User: What surface does this nanobody cover on its target, a bacterial small heat shock protein (SHSP) domain?

Target: MAKSDDQAFEVGDWMPVVDIDETEDTFVVKAELPGVEKDDVSVNIDNGVLTIKGEKKTKTEDKKRHRVECTYGSFVRSFTLPQAIKTEKVEAEYKNGILNLTIPKSEEAKPKQIEVKVK

Starting nanobody: QVQLVESGGGLVQAGGSLRLSCAASGLTFSSAAMGWFRQAPGKEREFVAAIDRDGDTKYADSVKGRFTISRDNSKNTQYLQMNSLKPEDTAVYYCAADYGHFGRRSRLWSYWGQGTQVTVSS

The predicted pose of the binder on its target:
């Protein structure tokens, strides 16, 4: 039984917004991570579960804060993808606070073409 | 399932060299950042080196100029060439990988090997 750390792994301090789109051959994932350094972002895919986690750091040096509306701290998002995927062909790009993933479907998940011969 | 398997560890005299290898399977190697961490007894796991998917590298200050990380995407393998070894380099060396991470903090690396022992004697 994990002690005090179970809560940290189940809930992040904030939740980045994510779009997941599907094409014939791929899943395309966009996560908006404003203010997160790419070195503070982790991505893994295990058993069809995509996990995006990391930390958005804040700097509160010797300042009186009059309004705090931004969110900071750790984040974790996990998604079960509906079809088998190829972890050997995942593409990831991080630019301008946006994480873009392209995750190919396995051959088993693609439509099969049935050829019918007429005599 | 992702598997990272380290090899090339062993016993070496100070001033000597070793080359560690990490063979990866079950992940898109060309899209992943690869790294090495090490852990000496009684100490926390510390960053050694990393190489991103484009070949850019980072090193811990303690190993700069002595260690070189590289990757061969055709063999799904990364390497750590360790030269001018010192007794303080003695540790278990771990291979790590992540699709989104290239940094120094071990908690954000998703995939790990089981480690290979490097022992540097005086």
């Amino acid at each position: 039984m994990a002690k005090s750390d179970d809560q940290a792994f189940e809930v992040g301090d904030w939740m980045p917004v994510v779009d997941i789109d599907e094409t014939e051959d791929t899943f395309v994932v966009k996560a908006e991570l404003p203010g997160v350094e790419k070195d503070d972002v982790s991505v893994n895919i295990d058993n069809g579960v995509l996990t995006i986690k990391g930390e958005k750091k804040t700097k509160t040096e010797d300042k009186k804060r009059h309004r705090v509306e931004c969110t900071y701290g750790s984040f974790v998002r996990s998604f079960t993808l509906p079809q088998a995927i190829k972890t050997e062909k995942v593409e990831a790009e991080y630019k301008n606070g946006i994480l873009n993933l392209t995750i190919p479907k396995s051959e088993e998940a693609k439509p099969k073409q049935i050829e019918v011969k007429v005599k | 399932q992702v598997q990272l398997v380290e090899s090339g560890g062993g016993l070496v005299q100070a001033g000597g060299s070793l080359r560690l290898s990490c063979a990866a399977s079950g992940l898109t190697f060309s899209s992943a950042a690869m790294g090495w961490f090490r852990q000496a007894p009684g100490k926390e796991r510390e960053f050694v080196a990393a190489i991103d998917r484009d070949g850019d590298t980072k090193y811990a200050d303690s190993v700069k100029g002595r260690f070189t990380i590289s990757r061969d995407n055709s063999k799904n393998t990364q390497y750590l060439q360790m030269n001018s070894l010192k007794p303080e380099d003695t540790a278990v060396y771990y291979c790590a990988a992540d699709y989104g991470h290239f940094g120094r903090r071990s908690r954000l690396w998703s995939y790990w090997g089981q480690g290979t022992q490097v022992t540097v004697s005086s």

Advisor: It covers the target's strands around Val41 to Asp46 and Glu91 to Tyr94, plus neighboring strands and loops. All structures and binding outcomes here are computed, not measured. Numbering runs sequentially along each chain, without an antibody scheme. Each round mutates the working design, the best nanobody so far.

User: What do Ser31Ile in CDR1 and Arg53Ser in CDR2 do?

Advisor: Predicted binding is reduced. Ser31 originally hydrogen-bonds to the target's Val90 backbone, which isoleucine's side chain cannot do, while Arg53 grazes target Ala92. The variant has no reliable pose, so the cause is uncertain.

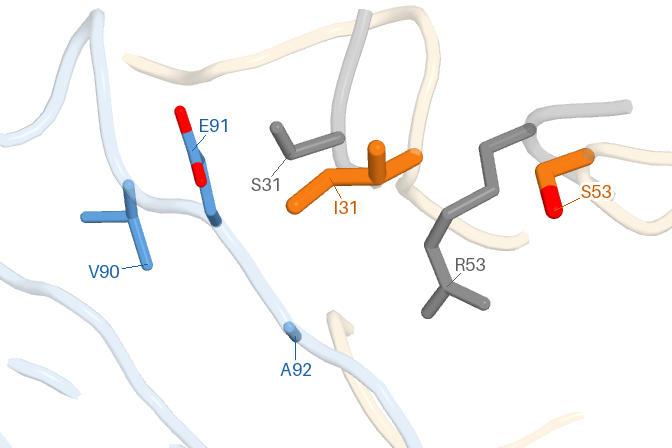
Ser31Ile and Arg53Ser near target Val90 and Ala92, with old side chains gray, new ones orange and target residues blue. These views use one predicted model apiece and draw its polar contacts as dashes; some don't hold up in repeat predictions, and the text doesn't count them.

User: And Thr28Ser in CDR1?

Advisor: It improves predicted binding and enters the working design. Threonine hydrogen-bonds to the target backbone from Thr87 to Val90, whereas serine only brushes target Glu88. Binder Tyr99 gains packing against target Asn44, but the contacts don't really explain the improvement.

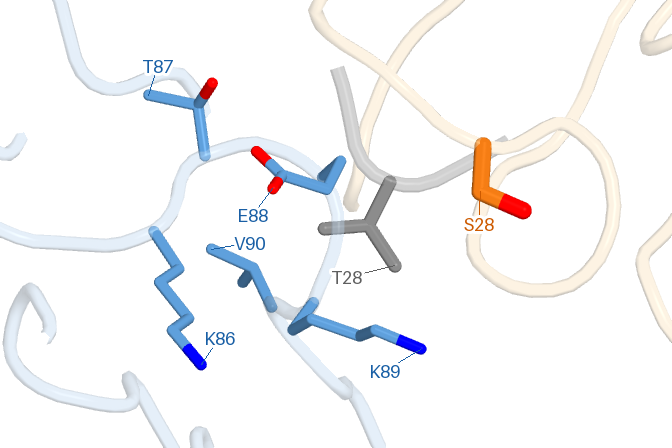
Thr28Ser beside target Thr87 to Val90.

User: What about His101Asn and Tyr111Gln in CDR3?

Advisor: Predicted binding is improved, and both are kept. Asn101 retains the backbone pairing with target Val41 but loses histidine's packing against target Lys38 and Tyr94. Gln111 hydrogen-bonds to target Asn44, replacing tyrosine's packing there and its bond to the target's Ile45 backbone. Neither mutation can be credited alone.

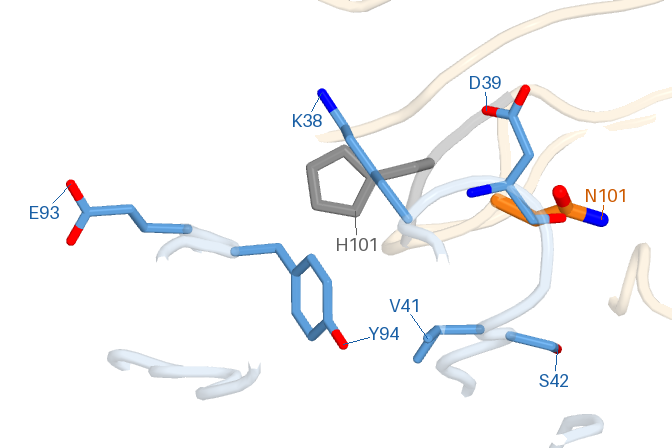
His101Asn with target Lys38, Val41 and Tyr94.

User: How does Arg53Ser fare with Gly100Ile in CDR3?

Advisor: Predicted binding is greatly reduced. Serine removes a positive charge near target Lys38, and isoleucine adds bulk where glycine skims target Val41 and Val43. Without a dependable pose, either could be responsible.

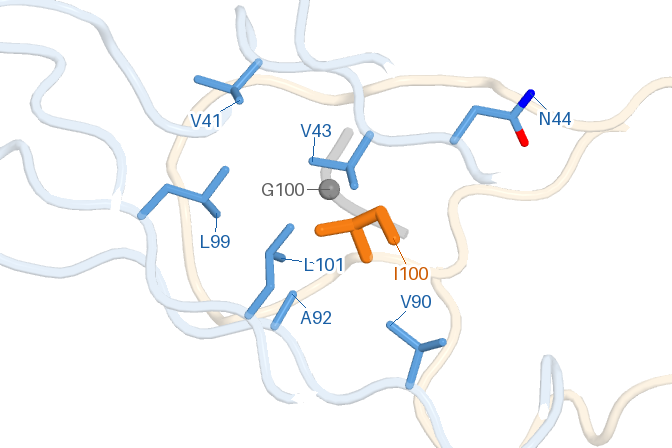
Gly100Ile overlaid on the earlier pose, near target Val41 and Val43.

User: Phe102Leu and Ser110Asn, both in CDR3?

Advisor: The pair sharply reduces predicted binding and cannot be placed reliably. Phe102 hardly reaches target Asp39, while Ser110 hydrogen-bonds to and rests against target Asn44. Lengthening that side chain might disturb the fit, though this is not isolated.

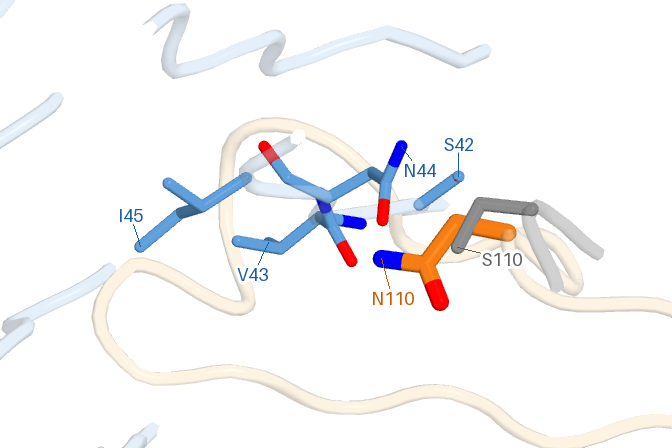
Ser110Asn overlaid on the earlier pose, near target Asn44.

User: What happens with Asn101Leu and Arg107Tyr in CDR3?

Advisor: Predicted binding is heavily reduced, with no trustworthy pose. Tyrosine cannot reproduce Arg107's salt bridge to target Glu55, and leucine puts a nonpolar group where Asn101 pairs backbones with target Val41. Either might contribute.

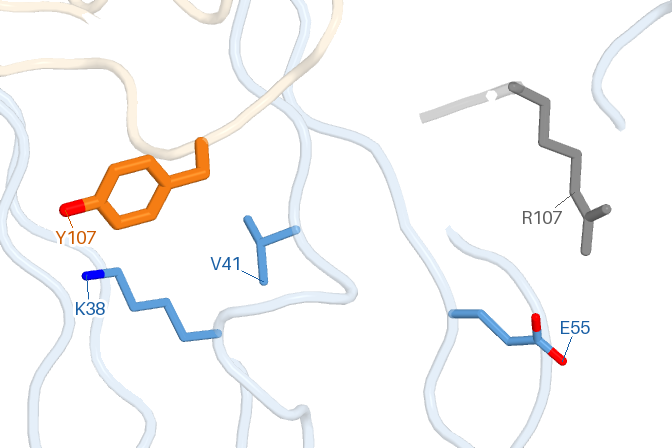
Arg107Tyr overlaid on the earlier pose, near target Glu55.

User: And Ser28Asn with Ser110Tyr?

Advisor: They reduce predicted binding substantially. Asn28 keeps serine's bond to the target's Glu88 backbone and adds one to target Val90, but binder Ser31 loses its bonds to both. Tyr110 lies against target Asn44 and Asp46 without serine's hydrogen bond to Asn44. The new contacts apparently fail to compensate.

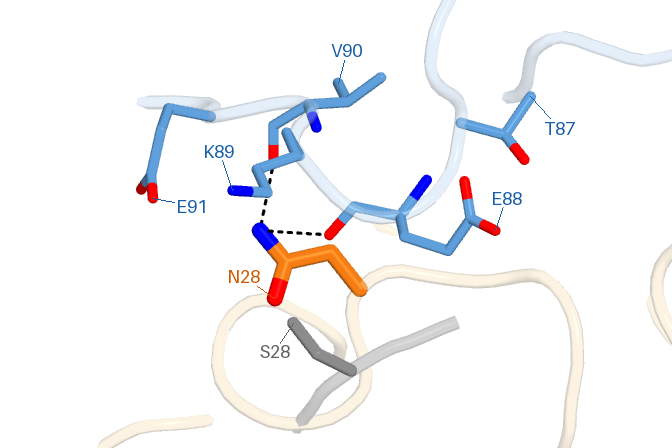
Ser28Asn beside target Glu88, Lys89 and Val90.

User: What about Asp98Ala and Gly100Arg in CDR3?

Advisor: Predicted binding is greatly reduced. Alanine cannot make Asp98's hydrogen bonds to target Ser42 and the Val43 backbone, and arginine brings bulk and charge toward the target valines beside Gly100. Both are plausible causes, but the pose is uncertain.

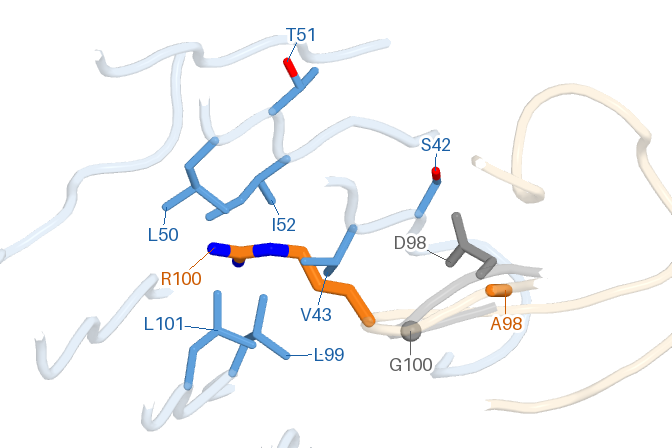
Asp98Ala and Gly100Arg overlaid on the earlier pose, near target Ser42, Val43 and Leu99.

User: Lys58Asn in CDR2, together with Gln111Asn?

Advisor: Predicted binding is reduced by a wide margin. Position 111 still hydrogen-bonds to target Asn44, but Asn58 has no stable contact to replace lysine's salt bridge with target Asp39. That lost charge pair is the likelier cause.

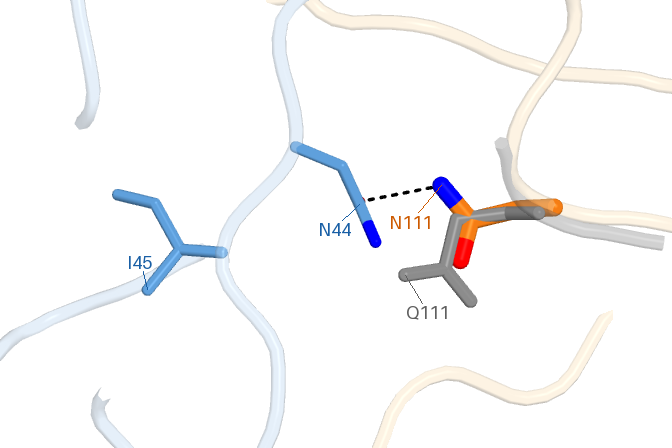
Gln111Asn beside target Asn44 and Ile45.

User: What do Gly100Ile and Arg105Ser do in CDR3?

Advisor: They improve predicted binding, and both join the working design. Where glycine makes scant contact, Ile100 nestles against target Val41, Val43, Ala92, Glu93, Tyr94 and Leu99. Ser105 gives up arginine's salt bridges to target Asp40 and Glu55, but also its closeness to the positive target Lys57.

Filling this largely hydrophobic patch plausibly helps. However, Gly100Ile fares very differently alongside Arg53Ser, so its partner mutation matters and it cannot take sole credit.

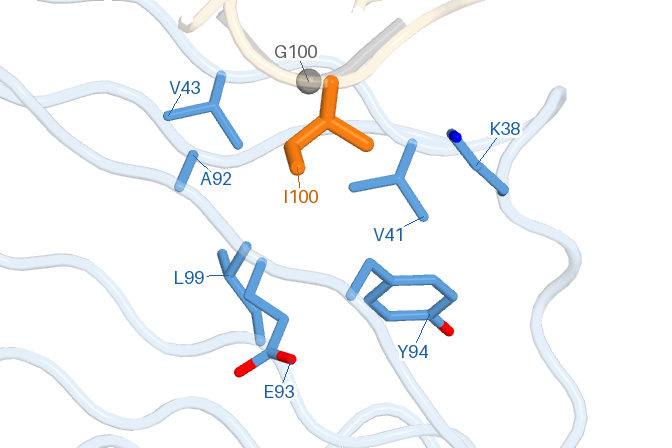
Gly100Ile among target Val41, Val43, Ala92, Tyr94 and Leu99.

User: And Ser110Asp alone?

Advisor: Predicted binding is sharply reduced. Aspartate still touches target Asn44 and gains a salt bridge to target Lys53, but loses serine's hydrogen bond to Asn44. A small, neutral side chain seems to suit this spot better than a charged one.

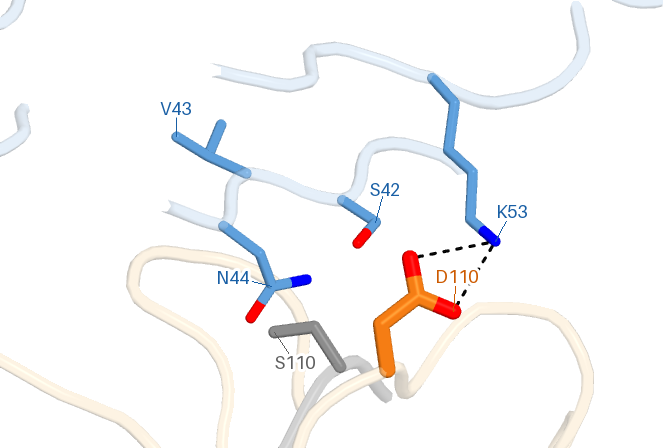
Ser110Asp with target Asn44 and Lys53.

User: What about Gly26His in CDR1?

Advisor: Predicted binding is essentially unchanged, so glycine stays. Both residues hydrogen-bond to target Thr87 and Glu88 through their own backbone, which probably explains the tolerance.

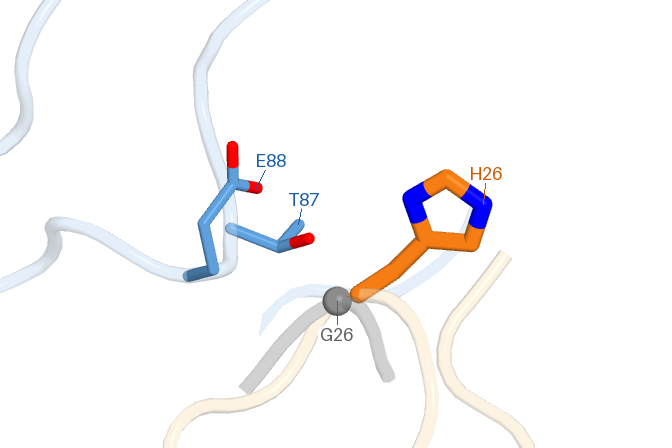
Gly26His beside target Thr87 and Glu88.

User: Tyr99Asn with Asn101Val, in CDR3?

Advisor: This greatly reduces predicted binding and leaves no reliable pose. Tyr99 lies against target Val43, Ile45 and Val90, a nonpolar surface that asparagine would probably cover poorly. Valine also cannot make the side-chain hydrogen bonds that Asn101 now forms with the target backbone at Asp39 and Val41.

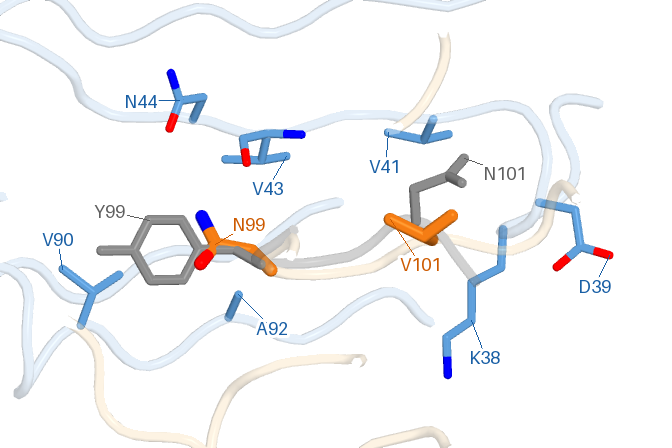
Tyr99Asn and Asn101Val overlaid on the earlier pose, near target Val41, Val43 and Val90.

User: How about Arg53Lys and Tyr99His?

Advisor: Predicted binding is reduced. His99 keeps the backbone pairing with target Val43, but loses tyrosine's contact with target Ile45 and its bond to the target's Thr87 backbone. Lys53 loses arginine's bond to the target's Ala92 backbone. Histidine's shorter reach may matter, though the effects are not separated.

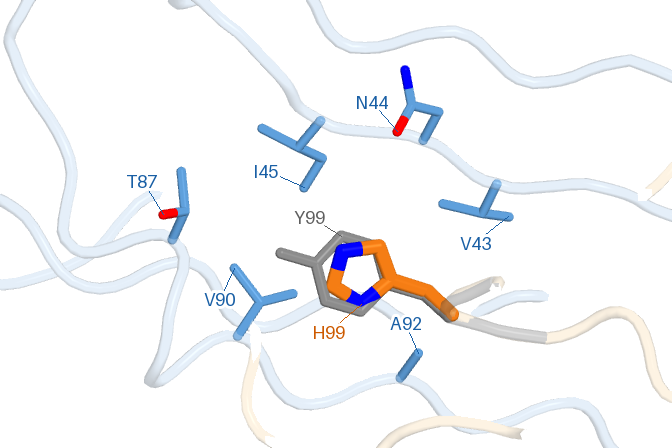
Tyr99His with target Val43, Ile45, Thr87 and Val90.

User: And Arg53His alone?

Advisor: It leaves predicted binding about the same, and arginine stays. Histidine makes no lasting target contact, so the bond to target Ala92 looks dispensable. That points toward Tyr99His as the cause in the previous round.

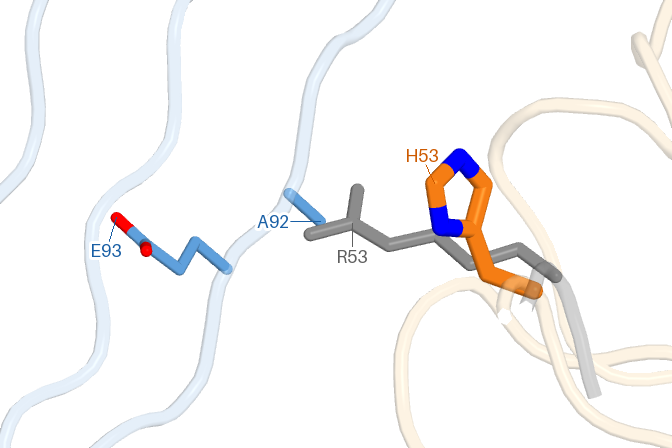
Arg53His near target Ala92 and Glu93.

User: What do Asn101Ser and Ser110Thr do?

Advisor: Predicted binding is strongly reduced. Thr110 preserves serine's contacts with target Asn44, whereas Ser101 loses asparagine's hydrogen bonds to target Asp39 and Val41 and rests against target Ser42. This suggests position 101, although threonine's extra methyl could also cost something.

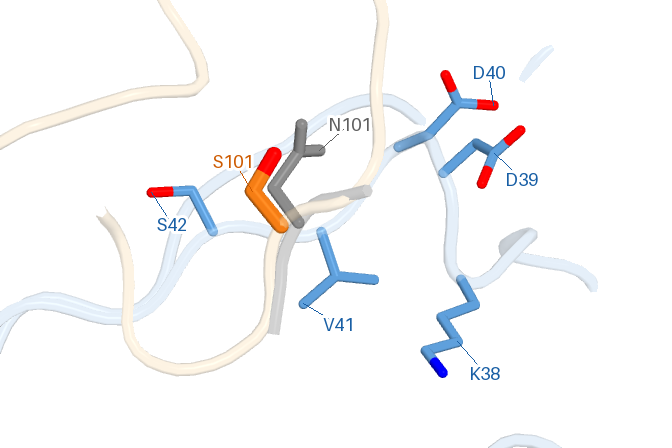
Asn101Ser with target Asp39, Val41 and Ser42.

User: And Asp98Asn?

Advisor: It greatly reduces predicted binding. Despite its similar size, asparagine loses aspartate's hydrogen bonds to target Ser42 and Val43, and binder Tyr99 loses its backbone pairing with that valine. The carboxylate, a strong hydrogen-bond acceptor, probably helps hold CDR3 against the strand.

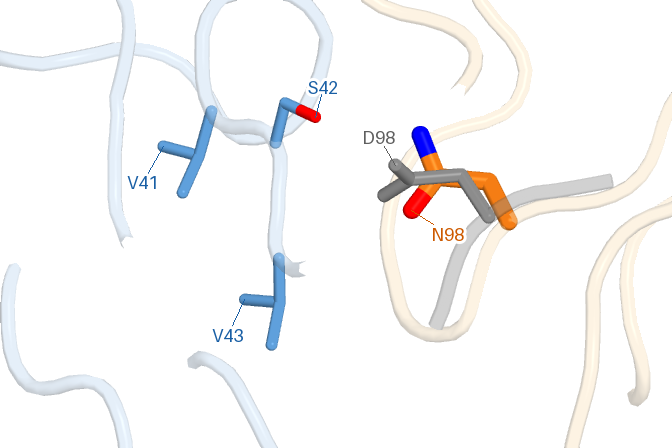
Asp98Asn beside target Val41, Ser42 and Val43.

User: Which design comes out best overall?

Advisor: The working design with Thr28Ser, Gly100Ile, His101Asn, Arg105Ser and Tyr111Gln. Its predicted binding is greatly improved over the start, and its interface is confidently modelled.

Final sequence: QVQLVESGGGLVQAGGSLRLSCAASGLSFSSAAMGWFRQAPGKEREFVAAIDRDGDTKYADSVKGRFTISRDNSKNTQYLQMNSLKPEDTAVYYCAADYINFGRSSRLWSQWGQGTQVTVSS

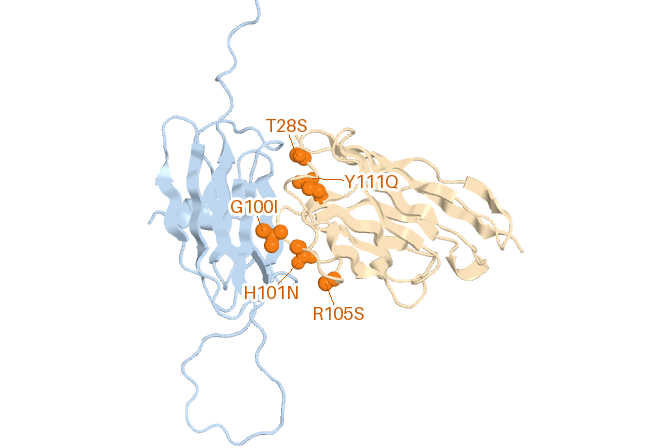
The final complex, with the target pale blue, the binder pale orange and side chains that differ from the start as orange spheres.

User: What does this target want from a binder?

Advisor: The predictions favor a CDR3 that pairs its backbone with the target strand at Val41 to Val43. On the binder, that means a carboxylate at 98, a large aromatic at 99, a hydrophobic side chain at 100 (favored alongside Ser105) and a hydrogen-bonding amide at 101. Small, neutral Ser110 and polar Gln111 engage target Asn44. In CDR2, Asp52 and Lys58 complement the charges of target Lys38 and Asp39.

The predictions argue against neutralizing Asp98 or putting aspartate at 110. Paired mutations also caution, less firmly, against shrinking Tyr99, replacing Asn101, enlarging Ser110, removing Lys58's charge or putting serine at 53. Binder positions 26 and 53 tolerate histidine, but with no predicted gain.